The target is large ribosomal subunit protein uL18.

Target sequence: MKVDRKTATHRRHQRIRRKIAGTPEQPRLAVYRSNRHIYAQVIDDVHQRTLVAASTLEAPLRSGEEGTATCEAATAVGRLVAERAKEKGITAVVFDRGGKLYHGRVKAVADAAREAGLDF

Starting minibinder: EKRYVFAMPTFLGSRIEFIFFDKLTQKMVEIPGPGIGPGLHDDMTKEEIEKVVNEIVEEVYKDPELKKKIEELGFTKEELVKEMREFLEENYLQ

All structures and outcomes here are computed predictions, untested by experiment.

Problem: Is the L12→P variant predicted to bind worse than the starting minibinder?

Solution: No, they're comparable, so the starting design remains the parent sequence, on which the next trial builds. In the binder's first strand, L12 rests against target Q48 and forms a backbone hydrogen bond with it. Proline, which has no backbone NH, loses that bond but touches both Q48 and R49 on the target. Binder T10 also loses its hydrogen bond to target Q41. The added packing may offset these losses.

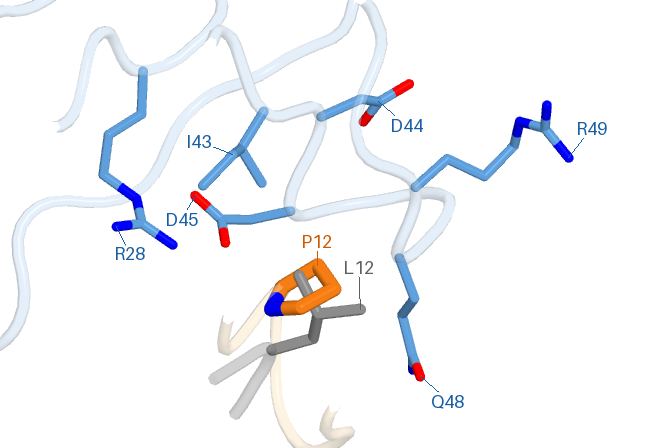
L12→P near target I43, Q48 and R49, with the old side chain gray, the new one orange and target residues blue. Each close-up shows one of several predicted models, with close polar atoms joined by dashes; the text goes by what most predictions agree on, which may be fewer bonds.

Problem: M28→L: keep or toss, binding-wise?

Solution: Either. Predicted binding is about the same, and the parent sequence stays. In the binder's third strand, methionine only grazes target A53 and S55, while leucine settles against A53 alone, apparently too small a change to matter.

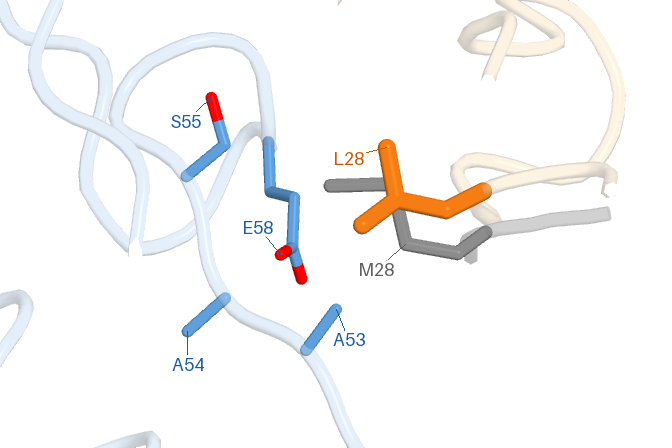
M28→L beside target A53, A54, S55 and E58.

Problem: Briefly, what does combining K23→R, M28→F and E90→N do to binding?

Solution: It improves predicted binding, and all three enter the parent sequence. The broad ring of binder F28 covers target A53, A54, S55 and E58. Binder R23 brings its positive charge near target R62, and N90 keeps glutamate's contact with target S34 but lets go of N35. Elsewhere, binder V5 meets target L57, and binder S14 hydrogen-bonds to target Q48. The ring is a plausible contributor, but this trial isolates no replacement.

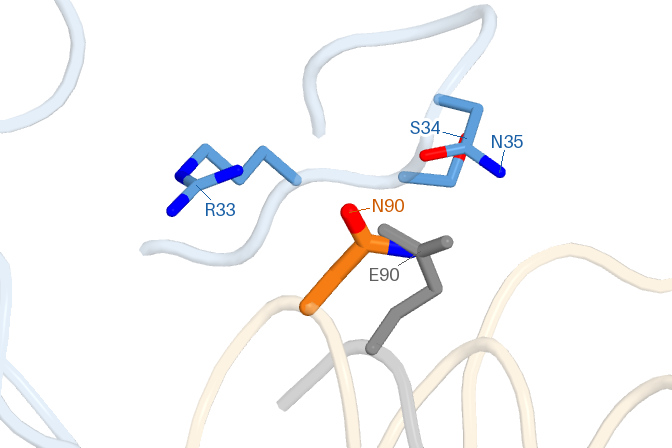
E90→N beside target R33, S34 and N35.

Problem: Would F28→H with N90→F hurt the binder's grip?

Solution: No, binding is expected to hold steady, and the parent sequence is unchanged. Histidine gives up contact with target A53 but hydrogen-bonds to S55. In the binder's third helix, the new phenylalanine spans target R33, S34 and N35, where asparagine reaches only S34. Gains and losses may cancel.

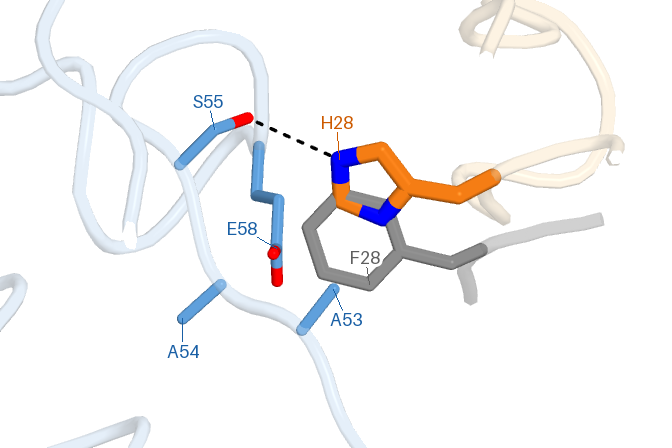
F28→H beside target A53, A54, S55 and E58.

Problem: Is the variant with P9→A and E86→D worse at binding than the parent sequence?

Solution: No, it's predicted to be far better, and both are carried forward. Binder P9 only brushes target Y32 and Q41, and neither A9 nor either acid at position 86 makes steady contact. However, binder M8 and T10 now lean on target Y32, and binder L12 takes over from T10 against target I43. Removing proline may let the first strand sit better, though D86 could also contribute.

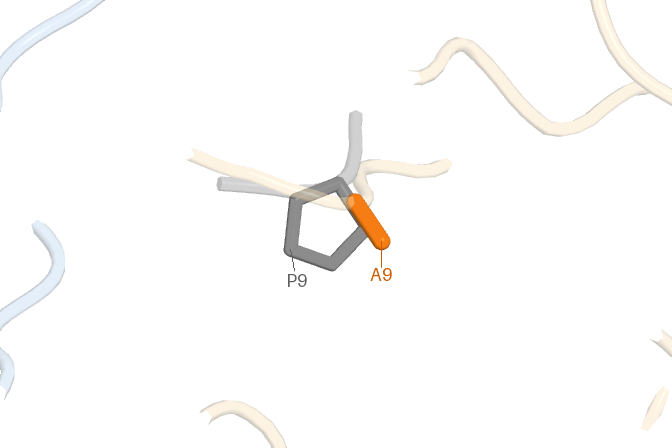
P9→A, with no target residue close enough to draw.

Problem: G37→N with D42→E: keep or toss?

Solution: Toss; modelled binding worsens sharply. Both sit in binder loop positions. Residue 37 makes no steady contact either way, while E42 stays against target G99 and adds a salt bridge to R17. Yet the binder's first strand loses F11's backbone hydrogen bond to target R28, along with the packing of T10 and L12 against target Y32 and I43. A new salt bridge can come with costs elsewhere.

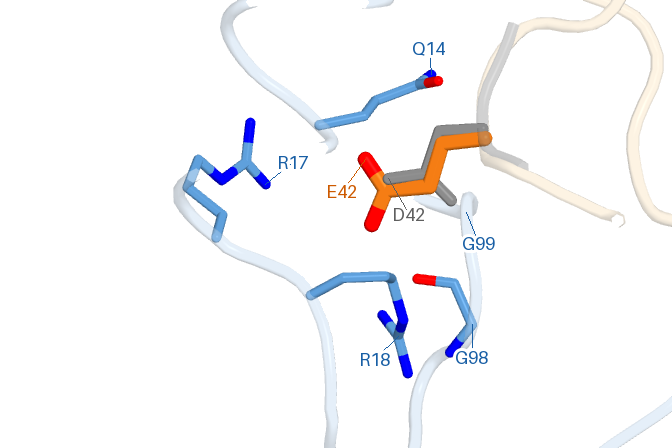
D42→E near target R17 and G99, with the old binder laid onto the new pose.

Problem: Briefly: S14→D and binding?

Solution: It greatly impairs predicted binding, so serine stays. In a binder loop, S14 hydrogen-bonds to target Q48, which aspartate hardly reaches. Binder L12 also loses target R49, and binder G13 loses its backbone hydrogen bond to target D45. A negative charge near that acidic residue may displace the loop.

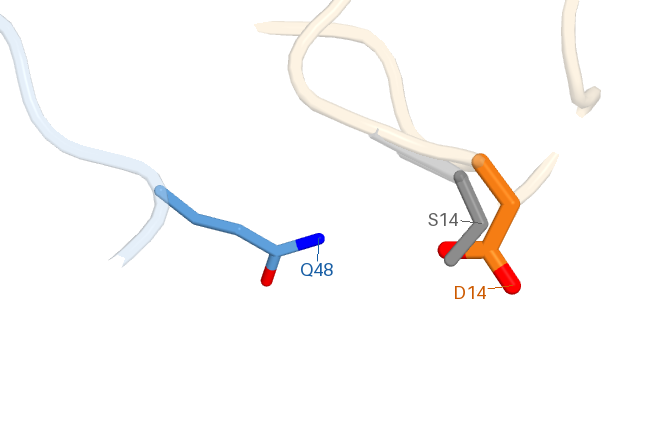
S14→D near target Q48, with the old binder laid onto the new pose.

Problem: Would I19→M with V81→K loosen the binder's hold?

Solution: No, the pair is predicted to improve it, and both join the parent sequence. In the binder's second strand, methionine lies against target Q41 as isoleucine does. Binder position 81 has no steady target contact before or after, and V5 loses touch with target L57. These contacts don't explain the gain.

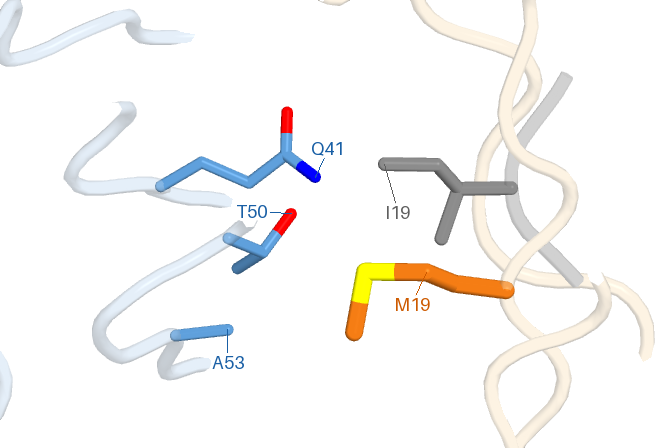
I19→M beside target Q41, T50 and A53.

Problem: Is the N91→D variant worse at binding than the parent sequence?

Solution: Yes, far worse in the prediction, so it is dropped. From the binder's third helix, N91 rests on target Y32 and hydrogen-bonds to the backbone of R33. Aspartate trades both for a salt bridge with target K100. Asparagine's amide can donate a hydrogen bond, which a carboxylate cannot, and that may be what this site needs.

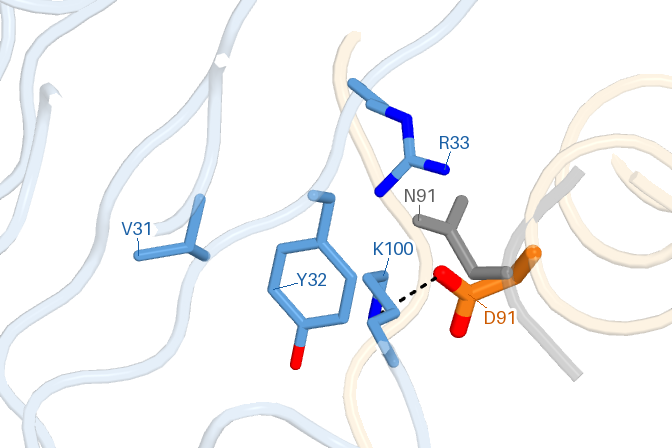
N91→D beside target Y32, R33 and K100.

Problem: T10→F with Q26→L: keep or toss?

Solution: Toss; computed binding is much worse. In the parent sequence, binder T10 touches target Y32 and hydrogen-bonds to Q41, while binder Q26 bonds to the backbone of target A59. Neither new side chain can form such bonds. The variant cannot be placed reliably on the target, so its contacts are unknown and either replacement could be responsible.

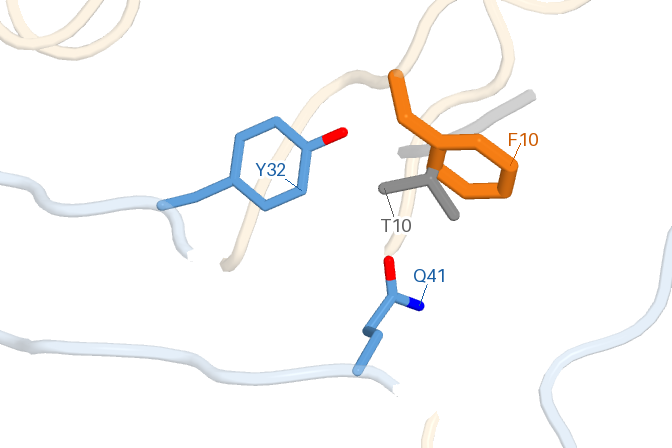
T10→F with target Y32 and Q41.

Problem: In brief, how do M19→Q and P38→Y together affect binding?

Solution: They severely impair predicted binding, and neither is kept. Binder Q19 exchanges methionine's packing against target Q41 for a hydrogen bond to T50. Binder loop position 38 merely skims target K19 before and R12 after. Losing nonpolar packing at position 19 may be the cost, though the loss of proline's rigidity could matter too.

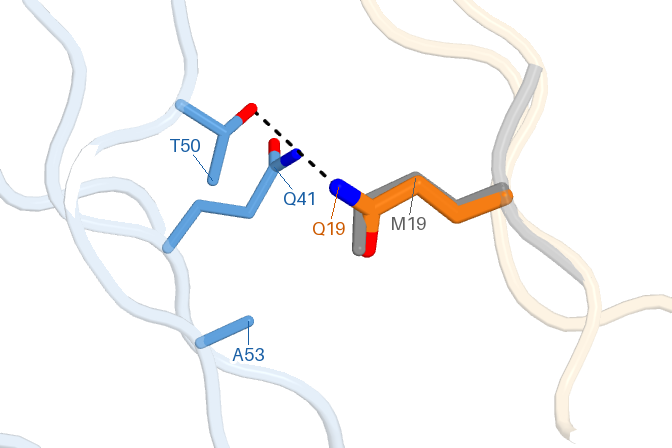
M19→Q beside target Q41, T50 and A53.

Problem: Would F11→M hurt the binder's grip on the target?

Solution: No, it improves the modelled grip and enters the parent sequence. Both residues make the same hydrogen bond from the binder's first strand to target R28. That bond uses the backbone, and the contacts leave the improvement unexplained.

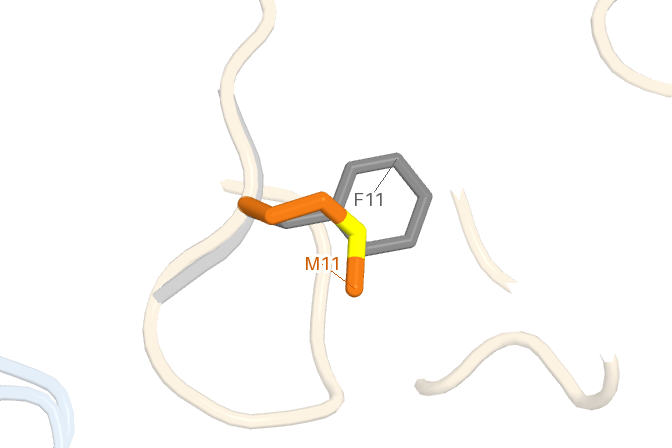
F11→M, with no target residue near enough to show.

Problem: Is the variant with A7→L and M19→N worse at binding than the parent sequence?

Solution: Yes, it's predicted to be far worse and is discarded. Binder L7 keeps alanine's contact with target Y39 and adds L57. Binder N19 scarcely reaches target Q41, whereas methionine lies against both Q41 and T50. This again suggests that position 19 prefers a nonpolar side chain, although leucine's bulk may share the blame.

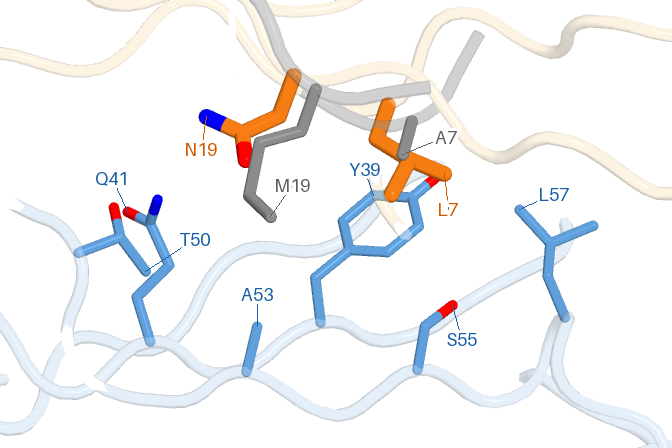
A7→L and M19→N near target Y39, Q41, T50 and L57.

Problem: T10→Y with N91→E: keep or toss?

Solution: Toss; predicted binding falls steeply. Binder Y10 hydrogen-bonds to target T50 instead of Q41 and leaves Y32. Binder E91 still touches target Y32 but loses the bond to R33's backbone, as aspartate does. The first strand also loses its bond to target R28 and L12's packing on target I43 and R49. New contacts from binder V5 to target L57 and binder R15 to target Q48 evidently don't compensate.

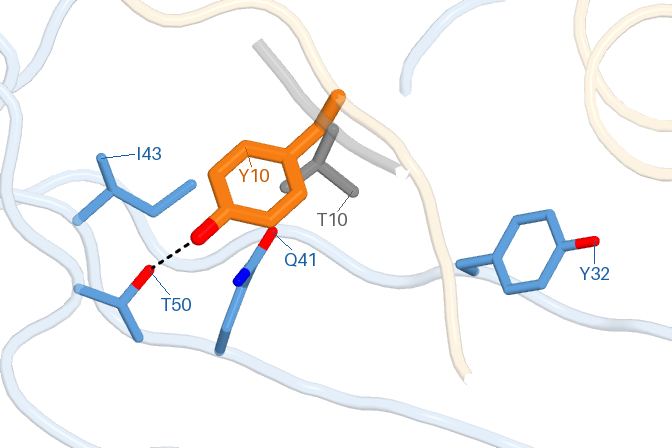
T10→Y beside target Y32, Q41, I43 and T50.

Problem: Briefly: F6→I and binding?

Solution: It greatly impairs computed binding, so phenylalanine stays. Binder F6 only grazes target Y39 and L57. Isoleucine makes no lasting contact, while binder R15 gains a hydrogen bond to target Q48. Such small shifts don't explain the drop; perhaps the ring supports the binder's own fold.

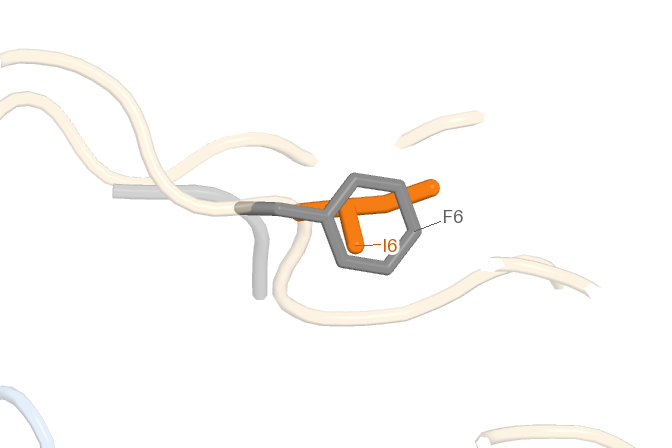
F6→I, with no target residue close enough to draw.

Problem: Would L12→I with R23→Y weaken the binder's grip?

Solution: No, predicted binding holds steady, and the parent sequence stands. Isoleucine preserves leucine's contacts with target I43, Q48 and R49. Tyrosine removes the like-charge pairing with target R62, hydrogen-bonds to it and nestles against L57. Binder V5 regains target L57, but binder M8 loses target Y32, possibly offsetting these gains.

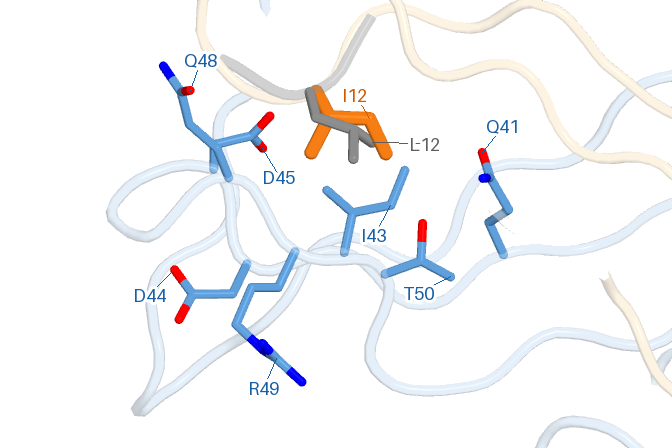
L12→I beside target I43, Q48 and R49.

The best design carries P9→A, F11→M, I19→M, K23→R, M28→F, V81→K, E86→D and E90→N, and is predicted to bind far better than the start.

Final sequence: EKRYVFAMATMLGSRIEFMFFDRLTQKFVEIPGPGIGPGLHDDMTKEEIEKVVNEIVEEVYKDPELKKKIEELGFTKEELKKEMRDFLENNYLQ

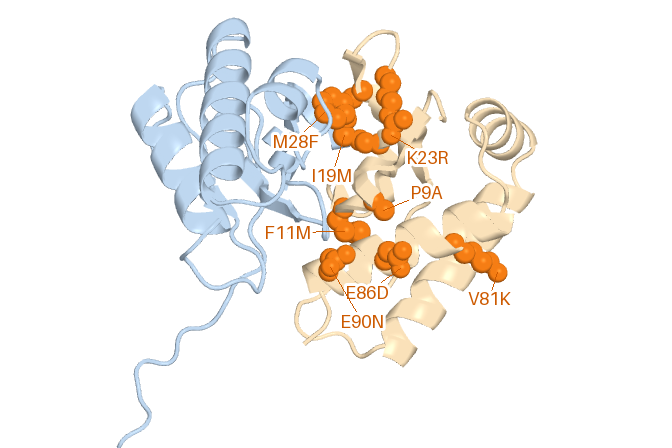
The final complex, with the target pale blue, the binder pale orange and side chains that differ from the start as orange spheres.

Against this target, the predictions favor a binder whose first strand lies along target Y32, Y39, Q41 and I43, with alanine at 7 and 9, methionine at 8 and 11, a small hydrogen-bonding threonine at 10, and leucine or isoleucine at 12. They also favor nonpolar methionine at binder position 19 against target Q41 and T50, and a ring at 28 over target A54 and E58, though most of these preferences come from combined replacements. Single replacements support keeping binder F6 and two neutral hydrogen bonders: S14 for target Q48, and N91 for the backbone of target R33. Binder positions 23 and 90 appear more tolerant.

The predictions disfavor acids at binder positions 14 and 91 and, less certainly, aromatics at 10, amides at 19, and either half of the pairing of G37→N with D42→E. Above all, they favor preserving the existing packing and backbone hydrogen bonds over trading them for a salt bridge.